Client: My target is a carboxypeptidase-like regulatory domain-containing protein from unclassified Gemmatimonadota: MAAQEPVTLSGRVLAGGNPIGYAEVIIPSLGLGASTREDGRYAIVIPSARATPGQTLTVTARRLGYKPTTLQVTLSAGVIEKDFALLPNPRQRTVR

The starting nanobody is: QVQLQESGGGLVAAGGSLRLSCAASGNTDRIYAMGWYRQAPGKERELVASITLLGRTNYADSVKGRFTISRDNAKNTVYLAMASLKPEDTAVYYCAAIDVGINLDGFDRPEDYNYWGQGTQVTVSS

A model of the two together, with the target as the first chain:
């Protein structure tokens, strides 16, 4: 058999076009995820045993102060680039 | 729909240990965070510990150093290892979970938890 390769889901999390750190990008069905660095980048390596080409996974990006954003991602071999754009929480609380 | 089932409660002597488990079933792809709350008679339900999908934990001050929360994402199960138990730890312990879609401004408010178990009694004797 040809070697199965893991799938890497990577990209940036943005708000207003700007990268944001300390966001979480998660694949709850697989229990996998990653946090973004200060440059907004994340990478999630999905082991080949869990990475079925053509499979669609729900992926959620979250950060305090922003509404969660959920997208569907269809898996393919290799690296998948997927950016998330988060909108501010309209019910933002004021800390005093 | 997410269902949470606690187990592992019981009677234990002061200074003893217990390990609680909470298995999630149903639409488990909706779960972002899981945790434990407890409620003693006549008191409000209070956070004990919580853990996010990525492993970030939070503990009540009263249990730090004695309790450890952990999570097995493959089994959709959260655990609470309780050591050095005291009579004041006596309570019903509830498993709870936060949905991925909940708009959070912070953690550890009971109103942010969408799913709740039925509870398991922990009794610590003197």

How does it sit?

Consultant: All structures and binding effects here are computed, not measured. Numbering runs sequentially along each chain.

In CDR2, L53 rests on target I26, P28, G31 and L32, while L54 covers target E24, I26, G33 and A34. Target E24 also forms a salt bridge with binder R56 and a hydrogen bond with Y32 of CDR1. In CDR3, the backbones of V100 and I102 hydrogen-bond to target R62.

Each trial is compared with the parent, the best design so far.

Client: What does I31→F/L53→K do?

Consultant: It is predicted to impair binding severely. I31 in CDR1 only grazes target P28, whereas binder L53 occupies a nonpolar patch. The variant cannot be placed reliably. Putting a charge on that patch is a plausible cause, but the two mutations are not separated.

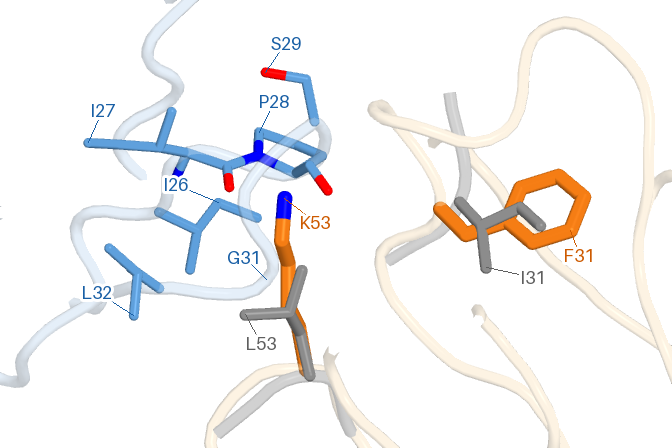
I31→F/L53→K overlaid on the parent's pose near target I26, P28 and L32, with old side chains gray, new ones orange and target residues blue. Dashes in these pictures mark polar contacts in a single prediction; the discussion ignores those that don't recur across predictions.

Client: And V100→S in CDR3?

Consultant: Computed binding goes down. Serine keeps the backbone hydrogen bond to target R62 but loses valine's contact with target P28, suggesting that nonpolar packing against the proline ring matters.

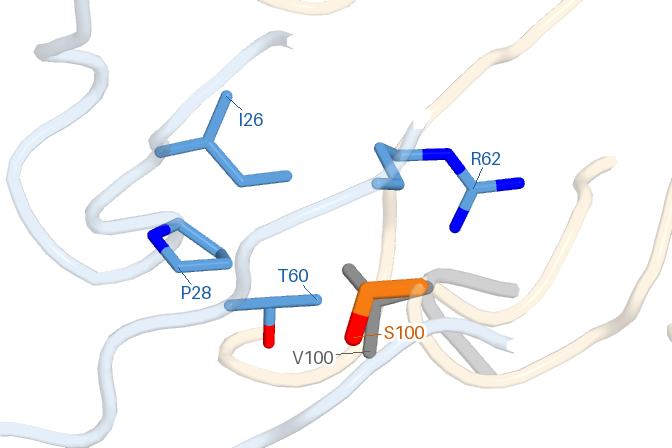
V100→S beside target I26, P28, T60 and R62.

Client: What about L54→N in CDR2?

Consultant: This is expected to be a much weaker binder. Leucine's packing around target I26 and A34 gives way to no dependable pose. Asparagine is similar in size, so its polarity is the likelier problem.

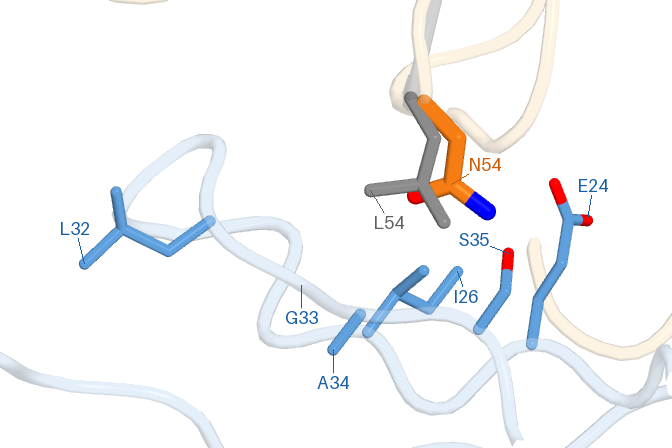
L54→N overlaid on the parent's pose near target E24, I26 and A34.

Client: And L54→R?

Consultant: It is predicted to be very harmful, and the placement is again uncertain. Arginine could in principle pair with target E24, but a long, charged chain probably fits poorly against target G33 and A34.

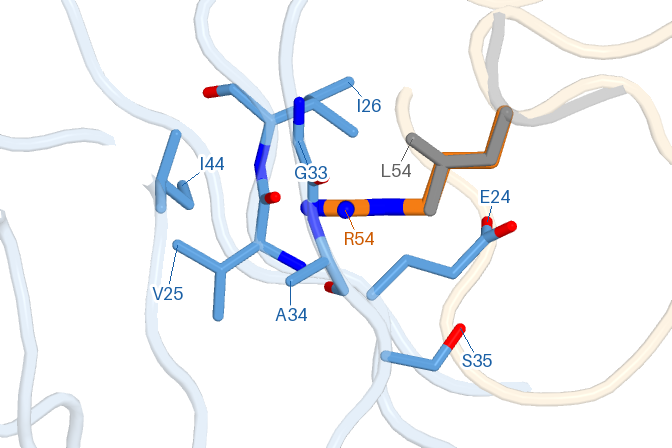
L54→R overlaid on the parent's pose near target E24, G33 and A34.

Client: How does L53→F/N103→D fare?

Consultant: The pair is predicted to weaken binding. Phenylalanine touches the same residues as leucine. In CDR3, D103 trades a hydrogen bond to target N89 for a salt bridge to target R91 and contact with K67 and P68, and binder D112 pairs with target R93. However, framework N73 loses its hydrogen bond to target G31, and binder V100 leaves target P28. Those losses may outweigh the new charge pairs.

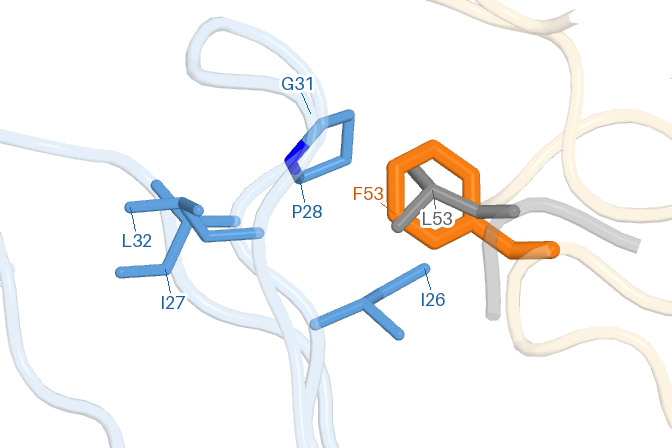
L53→F beside target I26, P28, G31 and L32.

Client: What about L53→V/D105→Y?

Consultant: Computed binding falls sharply. The parent has L53 on the nonpolar patch and D105, in CDR3, against target R93. The variant has no trustworthy pose, so contacts cannot show which mutation is responsible.

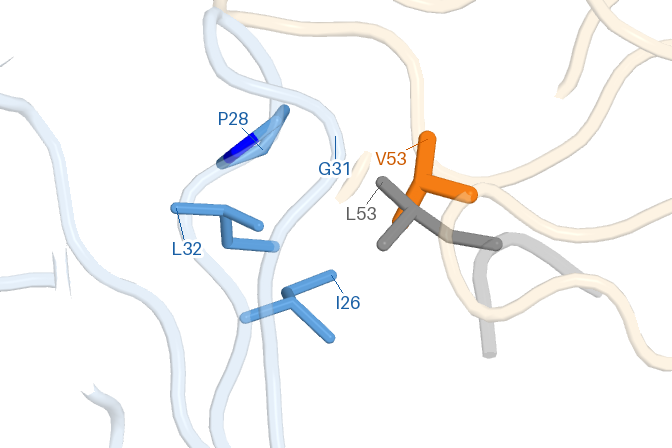
L53→V with target I26, P28, G31 and L32.

Client: And G106→I/F107→Y in CDR3?

Consultant: It is predicted to be harmless but no better, so the parent stays. Glycine brushes target L64, while isoleucine finds no lasting partner. Tyrosine hydrogen-bonds to target R62, where phenylalanine has no regular contact. The pose shifts, giving binder N103 hydrogen bonds to target R62, R63 and Y66, but binder D29 and V100 leave target S29 and P28. The gains and losses seem to cancel.

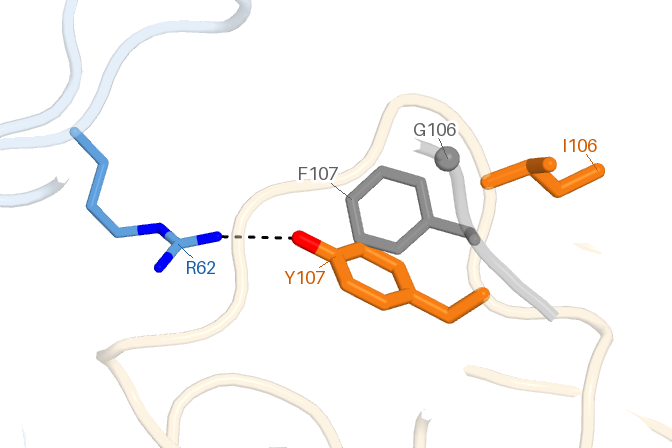
G106→I/F107→Y near target R62, with the parent overlaid on the new pose.

Client: What does L54→K do?

Consultant: It is predicted to weaken binding greatly, leaving no credible pose. As with arginine, the nearby target E24 apparently cannot compensate for replacing leucine's nonpolar packing with a charge.

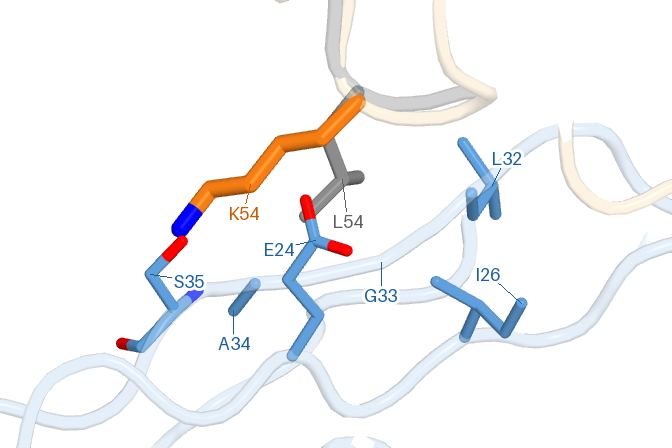
L54→K overlaid on the parent's pose near target E24, I26 and A34.

Client: And D105→Q/R109→Y in CDR3?

Consultant: Computed binding is about unchanged, and neither is kept. Position 105 moves from target R93 to R91, while tyrosine lies against target R93 and T94, where arginine has no stable contact. This extra packing on the target's tail seems to add little.

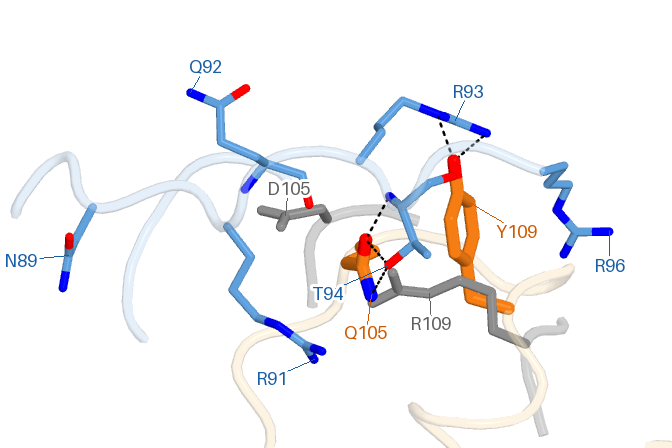
D105→Q/R109→Y beside target R91, R93 and T94.

Client: What about I102→T in CDR3?

Consultant: It is predicted to improve binding and becomes the parent. The backbone hydrogen bond to target R62 persists, and the gains appear nearby: binder L104 and F107 settle on target L64, and L104 forms a backbone-to-backbone hydrogen bond with target G65. Binder L53 loses contact with target L32. The smaller, polar threonine may let CDR3 seat differently.

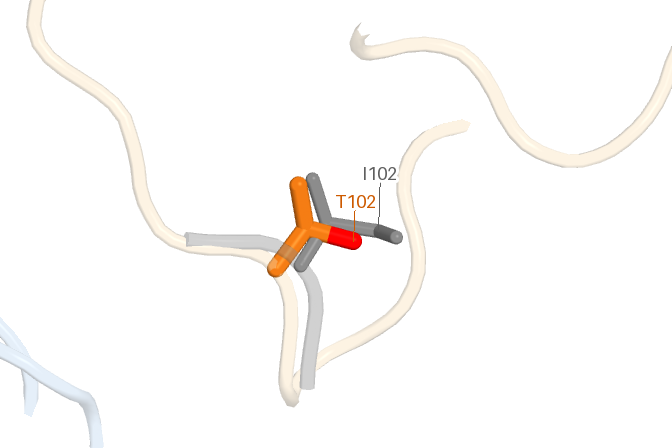
I102→T, with no target residue close enough to draw.

Client: And L104→V in that loop?

Consultant: That is predicted to be harmful. Valine only skims target L64, the backbone bond to target G65 disappears, and binder F107 also leaves L64. A shorter side chain, branched next to the backbone, probably cannot support that arrangement.

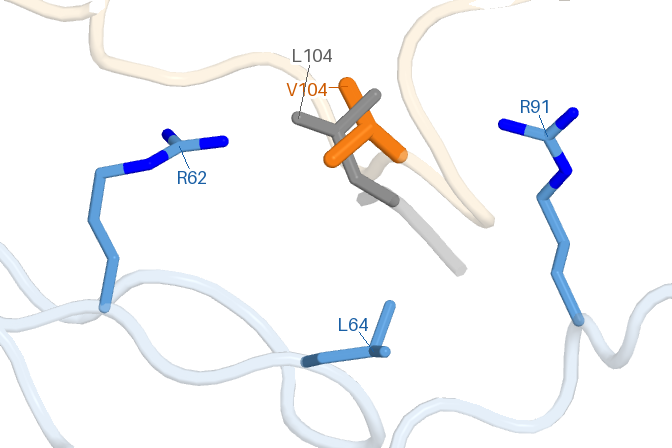
L104→V near target R62, L64 and R91.

Client: How about T52→N/L53→M in CDR2?

Consultant: Computed binding goes down. Asparagine hydrogen-bonds to target E24, which threonine hardly reaches, and methionine adds target I26 to leucine's contacts. Yet binder L104 and F107 lose their hold on the target's L64 and G65 loop. Local gains may come at CDR3's expense.

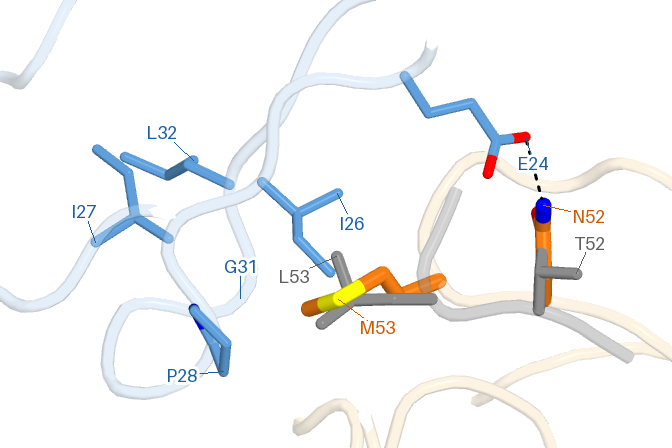
T52→N/L53→M beside target E24, I26, P28 and G31.

Client: What does L53→V/D105→Y do on this parent?

Consultant: It is predicted to impair binding. Tyrosine packs against target N89 and Q92, which aspartate only grazes. But valine loses target P28 and scarcely reaches G31, and binder F107 leaves target L64. Valine may be too short, though its effect is not isolated.

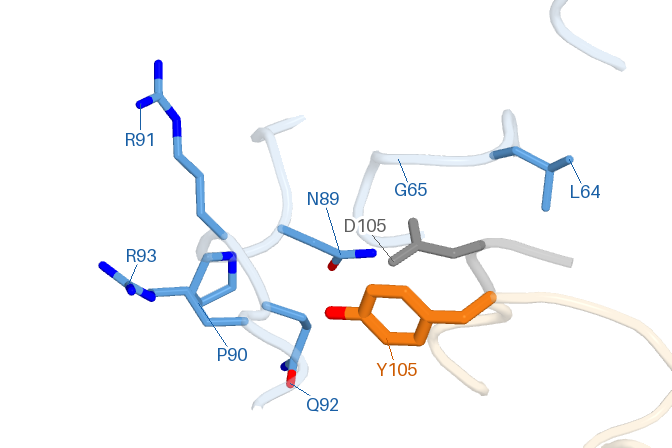
D105→Y near target L64, N89 and Q92.

Client: And G101→L/N103→I in CDR3?

Consultant: Together they are predicted to strengthen binding, and both carry forward. Leucine, like glycine, makes only glancing contact near target R62 and P68. Isoleucine keeps asparagine's packing on target K67 and N89 but loses a backbone hydrogen bond to target R91. The contacts do not explain the gain.

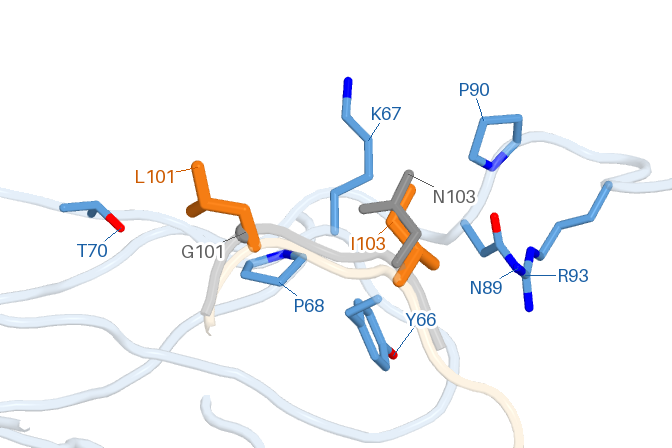
G101→L/N103→I beside target K67, P68, T70 and N89.

Client: What about L104→Y?

Consultant: The variant is expected to be a far weaker binder. Leucine's backbone bond to target G65 is lost, and tyrosine merely brushes target R62 and L64. Binder I103 also leaves target K67, and binder D105 loses a hydrogen bond to target N89. The bulky ring probably unseats this stretch of CDR3.

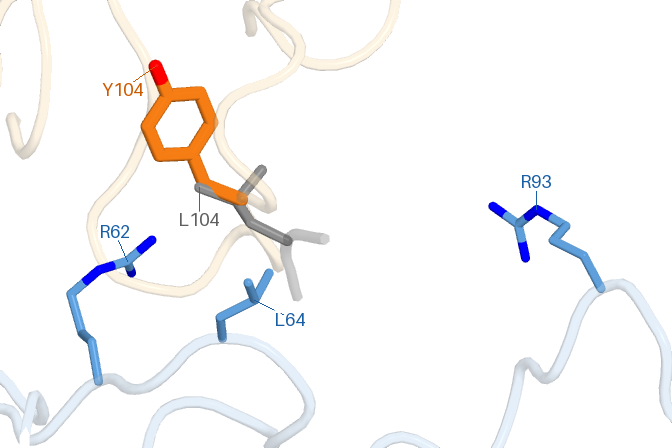
L104→Y near target R62, L64 and R93.

Client: And L54→F/D99→N?

Consultant: Computed binding drops steeply, with no reliable pose. D99 in CDR3 hardly meets target R62, whereas binder L54 is well packed. An oversized ring at 54 is therefore the likelier cause, though either mutation could contribute.

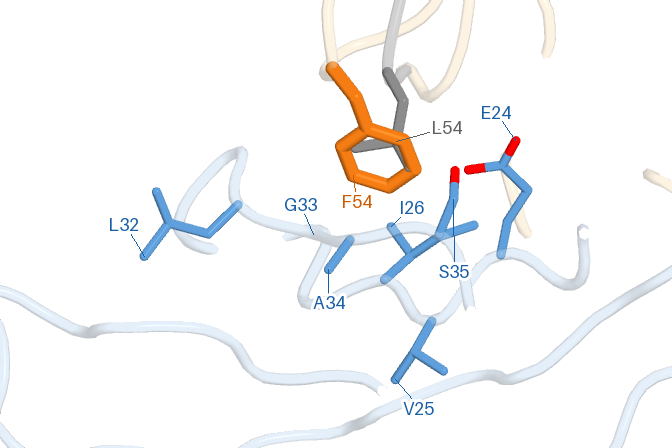
L54→F overlaid on the parent's pose near target E24, I26 and A34.

Client: What does D29→E/L54→V do?

Consultant: It is predicted to be helpful, and both are kept. In CDR1, glutamate touches target S29 more lightly than aspartate. Valine gives up target I26 but keeps E24, G33 and A34. Binder T52 gains a hydrogen bond to target E24, and binder R56 gains one to the backbone of target Y22. A smaller nonpolar residue may let CDR2 settle closer, but the credit belongs to the pair.

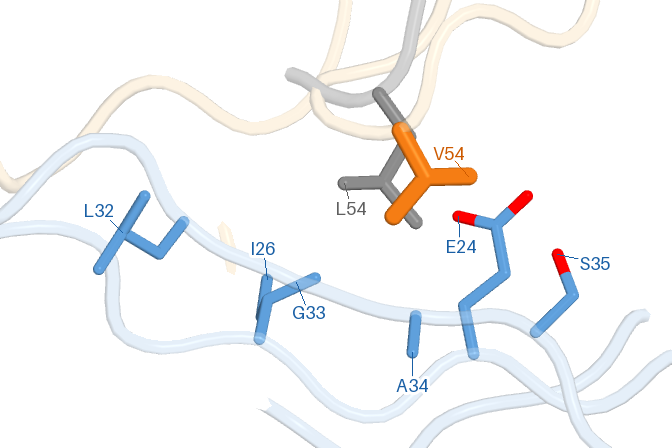
L54→V beside target E24, I26, G33 and A34.

Client: Which design comes out best?

Consultant: The one carrying D29→E/L54→V/G101→L/I102→T/N103→I. It has a confidently modelled interface and is expected to be a much stronger binder than the start: QVQLQESGGGLVAAGGSLRLSCAASGNTERIYAMGWYRQAPGKERELVASITLVGRTNYADSVKGRFTISRDNAKNTVYLAMASLKPEDTAVYYCAAIDVLTILDGFDRPEDYNYWGQGTQVTVSS

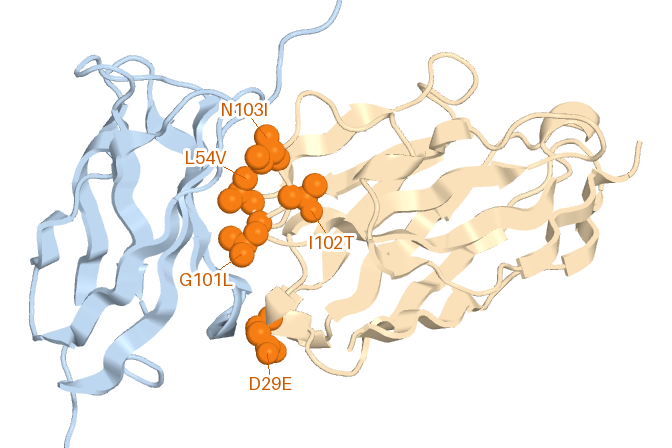
The final complex, with the target pale blue, the binder pale orange and side chains that differ from the start as orange spheres.

Client: So what does this target want from a binder?

Consultant: The predictions favor polar partners around target E24, supplied by binder Y32, T52 and R56, with aliphatic packing alongside. Binder position 54 suits leucine or valine against target G33 and A34. Leucine is preferred at 53, on the patch around target P28, although every alternative comes with a second mutation.

In CDR3, they favor valine at 100 against target P28 and threonine at 102, both with backbone bonds to target R62. Leucine at 104 joins binder F107 on target L64 and bonds to the backbone of target G65. Binder L101 and I103 are favored as a pair.

They argue against polar or charged residues at binder position 54, and probably aromatic ones, as well as serine at 100 and valine or tyrosine at 104. New salt bridges or hydrogen bonds are no assurance of better predicted binding when existing contacts are lost elsewhere.